What a DUF6455 Domain Asks of an Antibody: A Worked Series of Substitutions

The target is a DUF6455 domain-containing protein from Rhodobacterales, and the sequence shown may be one domain of it. The binder is an antibody Fv, made of a VH and a VL chain. Everything here, structures and binding outcomes alike, is a computational prediction; no laboratory measurement was used.

Target sequence: MGFLSYFQRLDRAGRLFNGMADRMGVDVRADNGSEAGVAAYRGALMRCANCARPETCAGWQVEHHTAAAPPDYCRNRDVLEAMMRS

Starting design: VH: EVQLLESGGGVVQPGGSLRLSCAASGFTSKTFANNWVRQAPGRGLEWVSAILRSTGLPYYADSVKGRFTISRDNSKNTLYLQMNSLRAEDTAVYYCAKSETIGDSDYDPGAIIYWGQGTLVTVSS VL: DIVMTQSPLSLPVTPGEPASISCRSSQSLLDSDGDNWLDWYLQKPGQSPQLLIYLASNRFSGVPDRFSGSGSGTDFTLKISRVEAEDVGVYYCMQGMQLPYTFGQGTRLEIK

Folding the sequences together gives this model.
Amino acid sequence: MGFLSYFQRLDRAGRLFNGMADRMGVDVRADNGSEAGVAAYRGALMRCANCARPETCAGWQVEHHTAAAPPDYCRNRDVLEAMMRS
Amino acid sequence: EVQLLESGGGVVQPGGSLRLSCAASGFTSKTFANNWVRQAPGRGLEWVSAILRSTGLPYYADSVKGRFTISRDNSKNTLYLQMNSLRAEDTAVYYCAKSETIGDSDYDPGAIIYWGQGTLVTVSS
Amino acid sequence: DIVMTQSPLSLPVTPGEPASISCRSSQSLLDSDGDNWLDWYLQKPGQSPQLLIYLASNRFSGVPDRFSGSGSGTDFTLKISRVEAEDVGVYYCMQGMQLPYTFGQGTRLEIK
């Protein structure tokens, strides 16, 4: 898969992950984070980029303005829930 | 109309620093990455760095890793390149450039579409 | 890095005649969806690069239909069916398959 396609996939993944975090009240930041925080964010983005249900996730987000948890299929559930507790 | 304008070029000694800016005007919702591409005098094009729109994550060519930092200020619609530890081989015209989808869908192909006019960086003792 | 090799590096052409530029990559640019991540740019004298062809064969908006791209995998060709004076400049192929993005050395097209 080409890097232009790779960047497009990552851009969509970024929008979906950030959108989910926003609904949960979690503030995720890559621009000024530690190396460990940036690595965790990159890992979360890769899980979203490889998600089998990106359109389902987008539709769910349209229907849910806030949420206590992501949908059950979300591979970033543990990361997002951990960020909520911090 | 989308327009990009680079600034901040100049003459510096080896080991010096410069900060380039790229001011963008015009509406664009299709950008997925912002790039720096350089062209040494009389030479070809070389991709230097990109920042992903949705995440702000930076990417670099090996030749500049650790010396250059790409960043952005979304409130000013401006892209930056902080260049440290400059070397003679960094002498080039530096272009900022936007990668955009060609079409309305996230699944449509993309390419580097908009380019600025370039700003010259000369590293000379 | 994927090495992009263009030929010829200099191409003098009589106006009205065809021109052909070759670009070869050191690795396949064909992805699993069947797309070739090869773009063509023109840099006219004193100007910034402009996109001509994307994904090997698609003309970008506003590009005259005398320009066409073809090829797959590692071998790509840009053709101009009838060269005009405004076509003078340096033509670059670029691979977008992987980082770092890499360009060919350029082909300088001149009117003889």

Residues are numbered sequentially along each chain as shown, not by an antibody numbering scheme.

The site lies mostly at the target's N-terminal end. A loop, M1 to S5, leads into a helix carrying Y6, F7, Q8, L10, D11 and R15, and a second helical stretch adds V38, Y41, R42 and L45. The surface is therefore mixed: greasy and aromatic patches sit among acidic and basic side chains. In the starting model, VH covers the helices with all three of its CDRs, while VL handles the loop and F7 through CDR-L1 and CDR-L3. In each trial below, try to answer the question before reading on.

1. Is the A33N, L57T variant of VH predicted to be the better binder here? A33, in CDR-H1, only grazes the target's F7. L57, in CDR-H2, lies against A30 and R42.
Prediction: No, predicted far worse. The model settles on no reliable pose, so new contacts cannot be read. Both substitutions bring in polarity, and T57 is also smaller than leucine, which may weaken the apolar contact. The pair cannot be separated, and the best design so far remains the starting one.

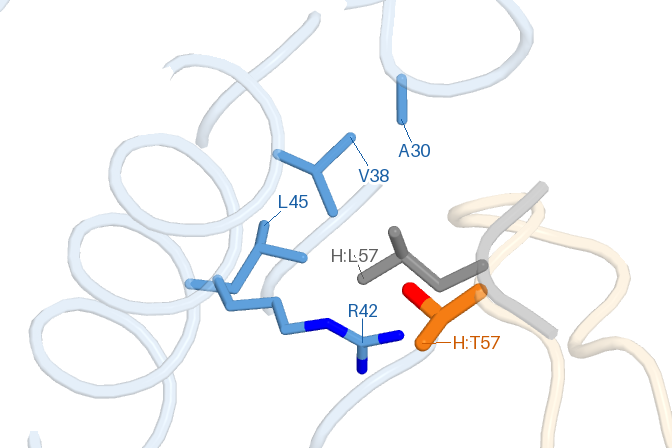
Close-up of VH L57T, with the variant laid onto the earlier design's pose: old side chain gray, new one orange, and target residues A30, V38, R42 and L45 blue. Throughout, dashed lines are the polar contacts of just the one model drawn; some don't hold up in repeat predictions, and the text doesn't count them.

2. Rate L99G in VL as positive, negative, or null for affinity. L99 sits in CDR-L3, against the target's F3 and F7.
Prediction: Positive, most likely. G99 only brushes Y6, yet contacts appear elsewhere: the backbone of VH R53 hydrogen-bonds to D11, VH T55 reaches G14, and VL D33 meets M1. VH L52 loses D11. Removing the bulky side chain may let the two partners settle together differently. This variant becomes the best design so far.

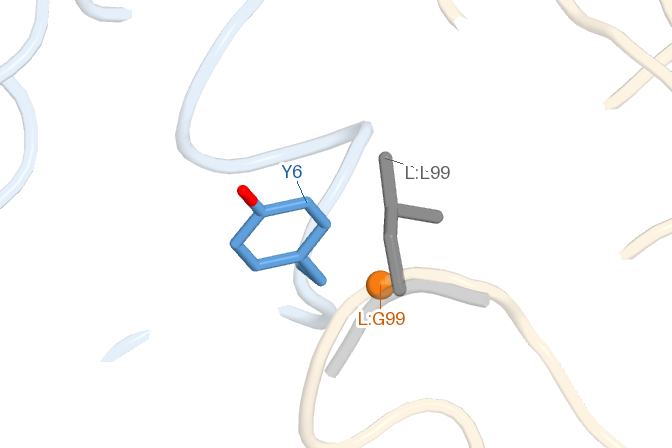
Close-up of VL L99G, with the old binder laid onto the new pose and target residue Y6 drawn.

3. Is D108V in VH predicted to retain less affinity for the target than the best design so far? D108 is in CDR-H3, where its backbone hydrogen-bonds to Q8.
Prediction: Yes, it retains less. V108 makes only faint contact with F3, L4 and Q8, the backbone bond is gone, and VH F32 loses F7, Q8 and D11. Exchanging a charged side chain for an apolar one may disturb the loop, since the lost bond never involved the side chain itself. The substitution is not kept.

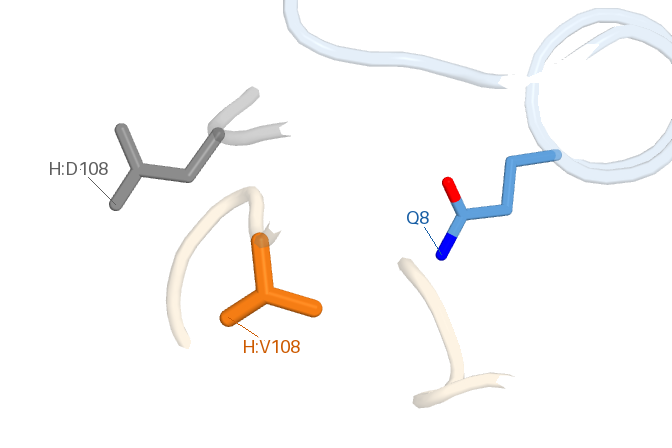
Close-up of VH D108V, with the old binder laid onto the new pose and target residue Q8 drawn.

4. Could you give your best estimate of whether Y107F in VH strengthens, weakens or preserves predicted binding? Y107, also in CDR-H3, rests against R12 and E55 of the target.
Prediction: Weakens it greatly, by this estimate. No dependable pose emerges. The only chemical difference is the lost hydroxyl, so polarity beside two charged residues may matter here, but the contacts alone do not explain so large a fall. The best design so far stands.

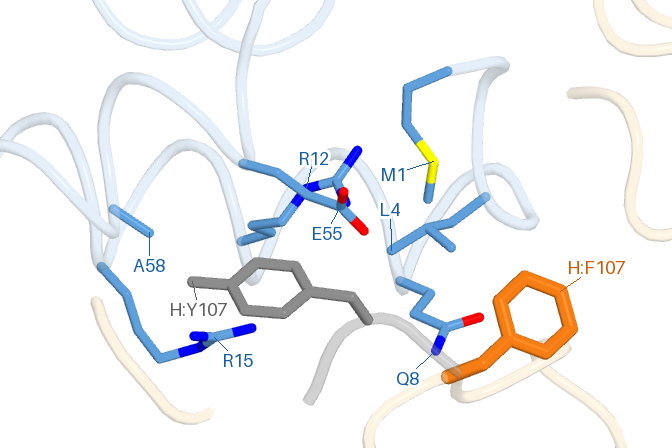
Close-up of VH Y107F, with the variant laid onto the earlier design's pose and target residues M1, L4, Q8, R12, R15, E55 and A58 drawn.

5. What's the likely effect of L57W in VH? This is the CDR-H2 position from the first trial, now tested alone; L57 touches A30, R42 and L45.
Prediction: Likely a loss in binding. W57 lies on V38 and Y41 instead. The backbone of VH P58 gives up its hydrogen bond to R42, and VL D33 leaves M1. Tryptophan is apolar enough for this patch, so its size is the likelier problem. L57 stays.

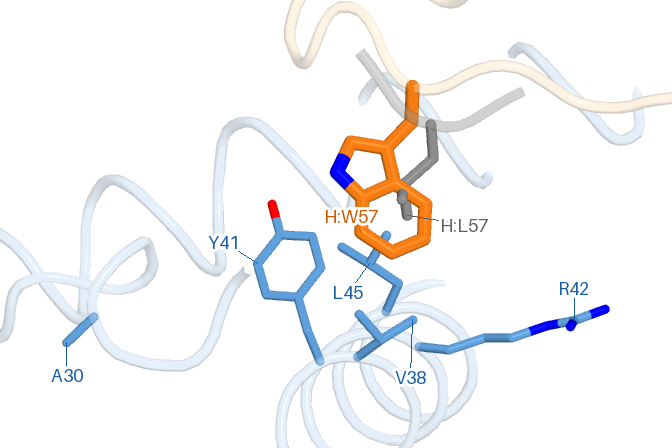
Close-up of VH L57W, with target residues A30, V38, Y41, R42 and L45 drawn.

6. Is the variant with D106Y in VH and L55I in VL predicted to be the better binder here? D106, in CDR-H3, forms a salt bridge with R15. L55, in CDR-L2, has no steady contact with the target.
Prediction: Yes, predicted better. Y106 lies against R12 and R15, while I55 still has no steady contact. VH L57 loses A30 and VL D33 loses M1. An aromatic ring can rest well against arginine, which may make up for the missing salt bridge, though the two substitutions were not tested apart. Both are carried forward in the new best design so far.

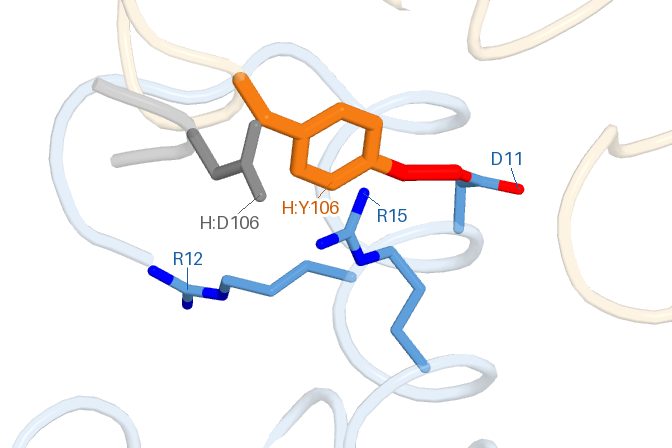
Close-up of VH D106Y, with target residues D11, R12 and R15 drawn.

7. Rate F32L in VH with D33S in VL as positive, negative, or null for affinity. F32, in CDR-H1, contacts F7, Q8 and D11. D33, in CDR-L1, skims M1, G2 and F3.
Prediction: Strongly negative, most likely. L32 keeps only Q8. S33 gains a hydrogen bond from its side chain to the backbone of F3, but that does not rescue the design. Leucine's smaller, non-aromatic side chain may cover the helix less well, though the fall belongs to the pair. Neither is kept.

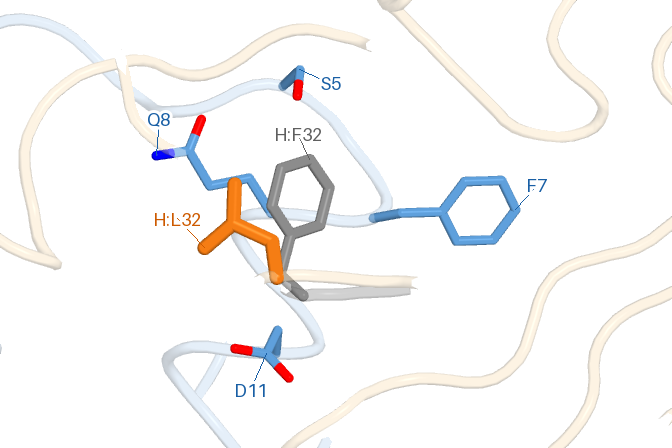
Close-up of VH F32L, with target residues S5, F7, Q8 and D11 drawn.

8. Is the T55N, L57N variant of VH predicted to retain less affinity than the best design so far? Both positions are in CDR-H2: T55 meets G14, Y41 and L45, and L57 meets Y41, R42 and L45.
Prediction: Yes, it retains far less. The model offers no trustworthy pose. Asparagine is more polar than either original residue, a likely handicap beside Y41 and L45. Which substitution costs more is unknown, and the best design so far is unchanged.

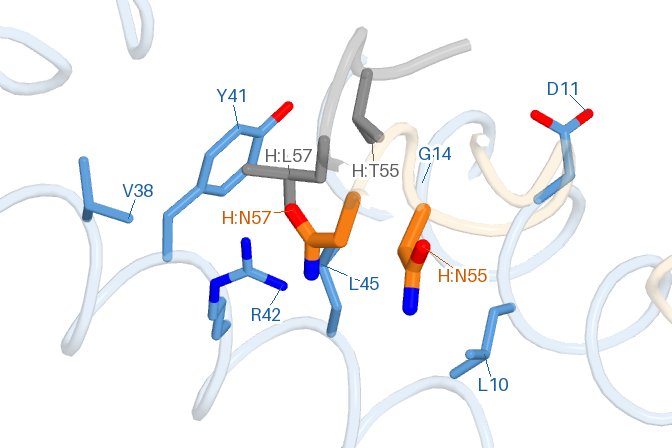
Close-up of VH T55N and L57N, with the variant laid onto the earlier design's pose and target residues L10, D11, G14, V38, Y41, R42 and L45 drawn.

9. Could you estimate whether L57K with Y59V, both in VH, strengthens, weakens or preserves predicted binding? L57 has the contacts just described; Y59, nearby in CDR-H2, covers F7 and L10.
Prediction: Weakens it greatly, by this estimate. Again the pose is unresolved. K57 would place a positive charge near the target's positive R42, and V59 gives up an aromatic ring. Either could contribute, and the trial cannot divide the blame. Both are dropped.

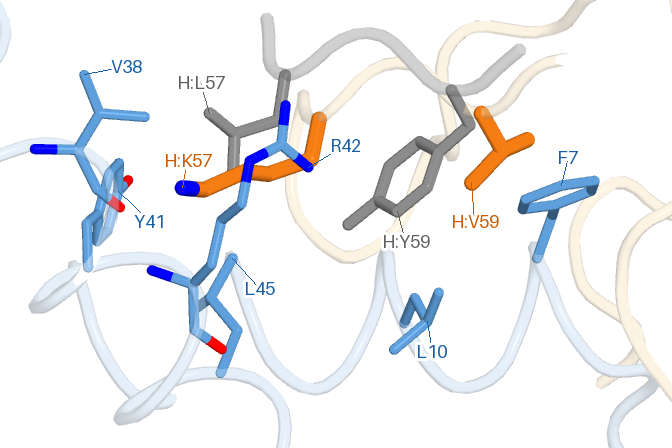
Close-up of VH L57K and Y59V, with the variant laid onto the earlier design's pose and target residues F7, L10, V38, Y41, R42 and L45 drawn.

10. What's the likely effect of P58E in VH together with G99L in VL? P58, in CDR-H2, hydrogen-bonds to R42 through its backbone. G99, in CDR-L3, just brushes Y6.
Prediction: Likely a large loss in binding. E58 keeps the backbone bond, and L99 gains contact with Y6 and F7, but VL Y101 loses its hydrogen bond to S5. More apolar contact at position 99 does not help here, which agrees with the gain seen when that leucine was removed. The share due to P58E is unclear, and neither is kept.

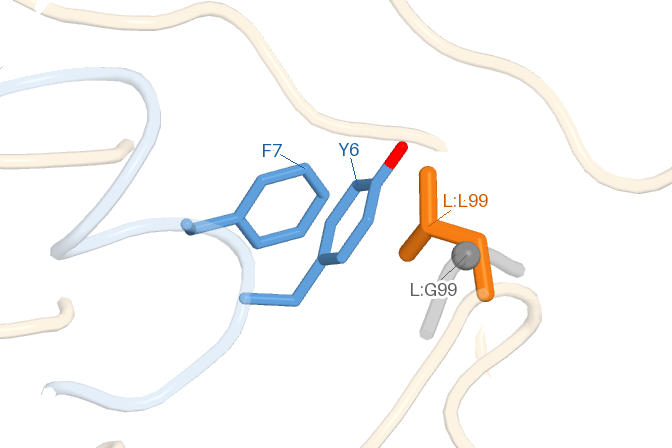
Close-up of VL G99L, with target residues Y6 and F7 drawn.

11. Is the T55L, P58Y variant of VH predicted to be the better binder here? T55 sits against G14, Y41 and L45, and P58 offers its backbone to R42.
Prediction: No, predicted far worse. No pose can be relied on. Both new side chains are larger, so crowding in CDR-H2 is a reasonable guess, but not one the contacts can confirm. The best design so far holds.

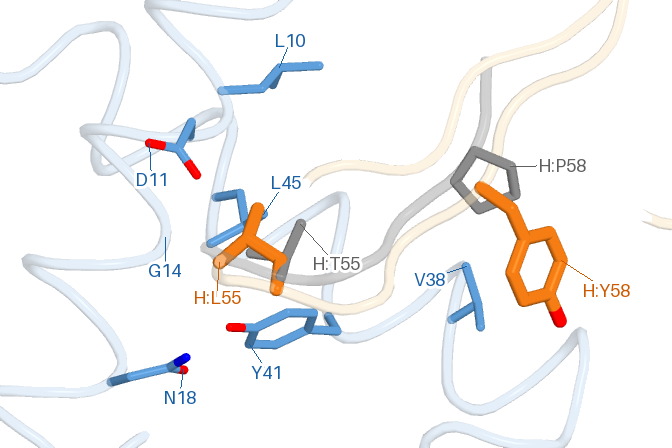
Close-up of VH T55L and P58Y, with target residues L10, D11, G14, N18, V38, Y41 and L45 drawn.

12. Rate S54F with Y59R, both in VH, as positive, negative, or null for affinity. S54, in CDR-H2, hydrogen-bonds to D11 through both side chain and backbone, bonds to N18 through its backbone, and touches G14 and R15. Y59 covers F7 and L10.
Prediction: Strongly negative, most likely. The pose is lost. F54 cannot replace the serine hydroxyl's hydrogen bonds, and R59 puts charge where an aromatic ring faced apolar residues. The two effects remain entangled, and both substitutions are set aside.

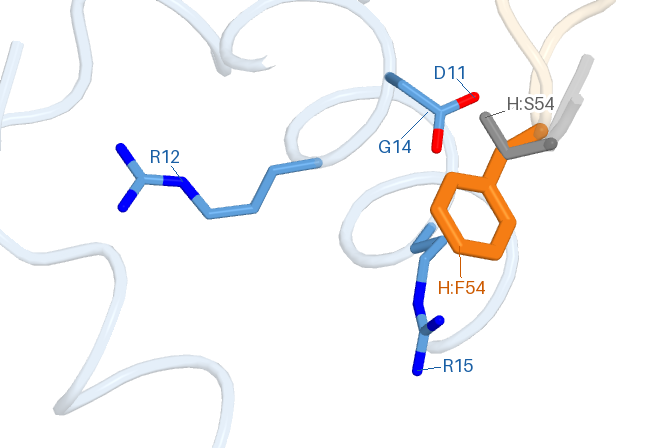
Close-up of VH S54F, with the variant laid onto the earlier design's pose and target residues D11, R12, G14 and R15 drawn.

13. Is W37Y in VL predicted to retain less affinity than the best design so far? W37, in CDR-L1, lies along F3, L4 and S5 of the target's loop.
Prediction: No, it retains about the same. Y37 keeps those three neighbors, and its side chain hydrogen-bonds to the backbone of F3 and L4. VL D35 also bonds to the backbone of F3, and VL I55 now touches F3. The added polar contacts may simply offset the smaller ring. With no clear advantage, W37 stays for now.

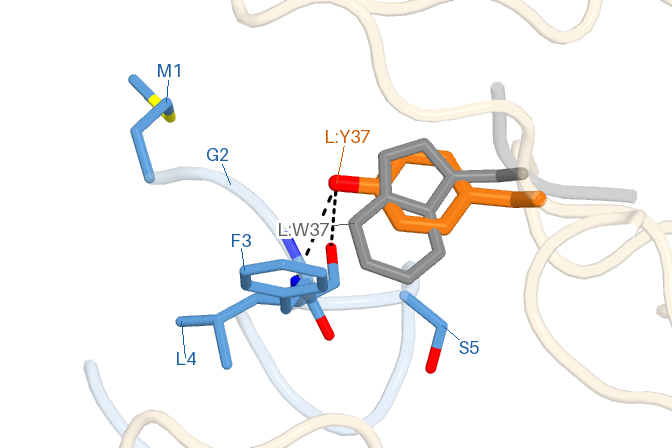
Close-up of VL W37Y, with target residues M1, G2, F3, L4 and S5 drawn.

14. Could you estimate whether A111G in VH, combined with W37Y in VL, strengthens, weakens or preserves predicted binding? A111, in CDR-H3, has no steady target contact; W37 is as before.
Prediction: Strengthens it, by this estimate. G111 grazes S5 and Q8, and Y37 rests on L4 and S5. VH L52 and S54 gain contact with D11, and VH S99 with Q8, while VH F32 leaves F7, Q8 and D11. Since W37Y alone made little difference, A111G, or its combination with Y37, probably matters; glycine's small size and flexibility may help the loop adjust. Both are carried forward.

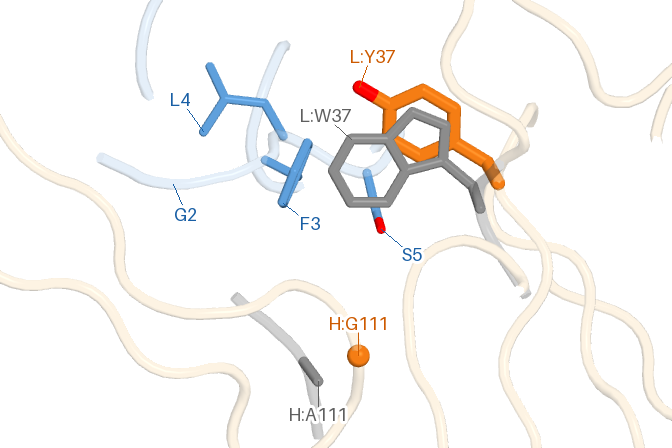
Close-up of VL W37Y and VH A111G, with target residues G2, F3, L4 and S5 drawn.

15. What's the likely effect of A50L in VH with Q98S in VL? A50, in CDR-H2, touches F7. Q98, in CDR-L3, lightly meets Y6.
Prediction: Likely no real change. L50 still touches F7 and S98 still skims Y6. The side chain of VL Y37 gains a hydrogen bond to the backbone of L4, and VL Y101 gains one to S5. These additions bring no predicted advantage, and the contacts do not say why. Neither substitution is adopted.

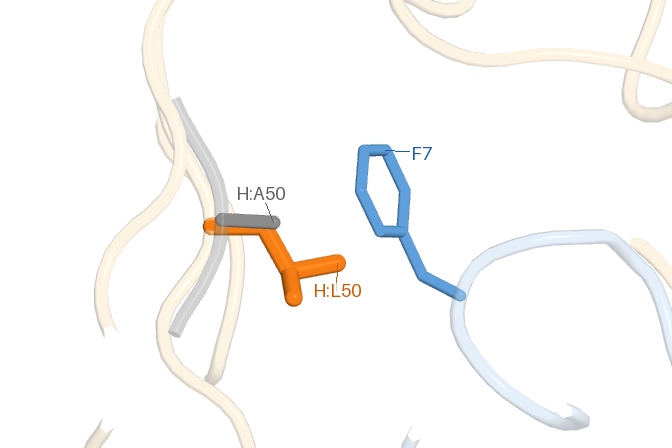
Close-up of VH A50L, with target residue F7 drawn.

The overall best is therefore the design from trial 14. It carries D106Y and A111G in VH, and W37Y, L55I and L99G in VL. It is predicted to bind far better than the starting design, with moderate confidence in its modelled interface.

Final design: VH: EVQLLESGGGVVQPGGSLRLSCAASGFTSKTFANNWVRQAPGRGLEWVSAILRSTGLPYYADSVKGRFTISRDNSKNTLYLQMNSLRAEDTAVYYCAKSETIGDSYYDPGGIIYWGQGTLVTVSS VL: DIVMTQSPLSLPVTPGEPASISCRSSQSLLDSDGDNYLDWYLQKPGQSPQLLIYIASNRFSGVPDRFSGSGSGTDFTLKISRVEAEDVGVYYCMQGMQGPYTFGQGTRLEIK

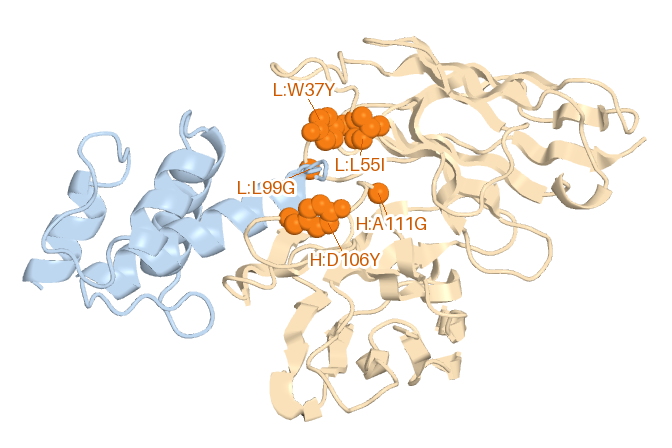
The whole final complex, with the target pale blue, the binder pale orange, and the side chains that differ from the start shown as orange spheres.

What does this target want from a binder? The predictions favor a CDR-H2 that stays close to its original form. At VH 57, leucine suits the patch formed by Y41, R42 and L45: tryptophan alone is predicted worse, and the threonine, asparagine and lysine variants all fail in company. At VH 55, threonine is the safest choice seen, since asparagine and leucine both appear in failed pairs. Serine at VH 54 supplies hydrogen bonds to D11, and tyrosine at VH 59 covers F7 and L10; their replacements also failed, but never alone.

In CDR-H3, the predictions favor keeping tyrosine at 107 and aspartate at 108, each tested singly. Tyrosine at 106 and glycine at 111 belong to improved designs, though neither was isolated. In the final model Y106 has moved to M1, and VH D104 forms the salt bridge with R15.

On VL, small is better at 99, where glycine outperforms leucine in the one clean comparison. Position 37 accepts either tryptophan or tyrosine against the loop.

What to avoid, on these predictions, is polar or charged replacement of the apolar CDR-H2 contacts, added bulk at VH 57 or VL 99, and the assumption that more contact means better binding. VL L99 touched more of the target than glycine does, yet the design is predicted to be better without it.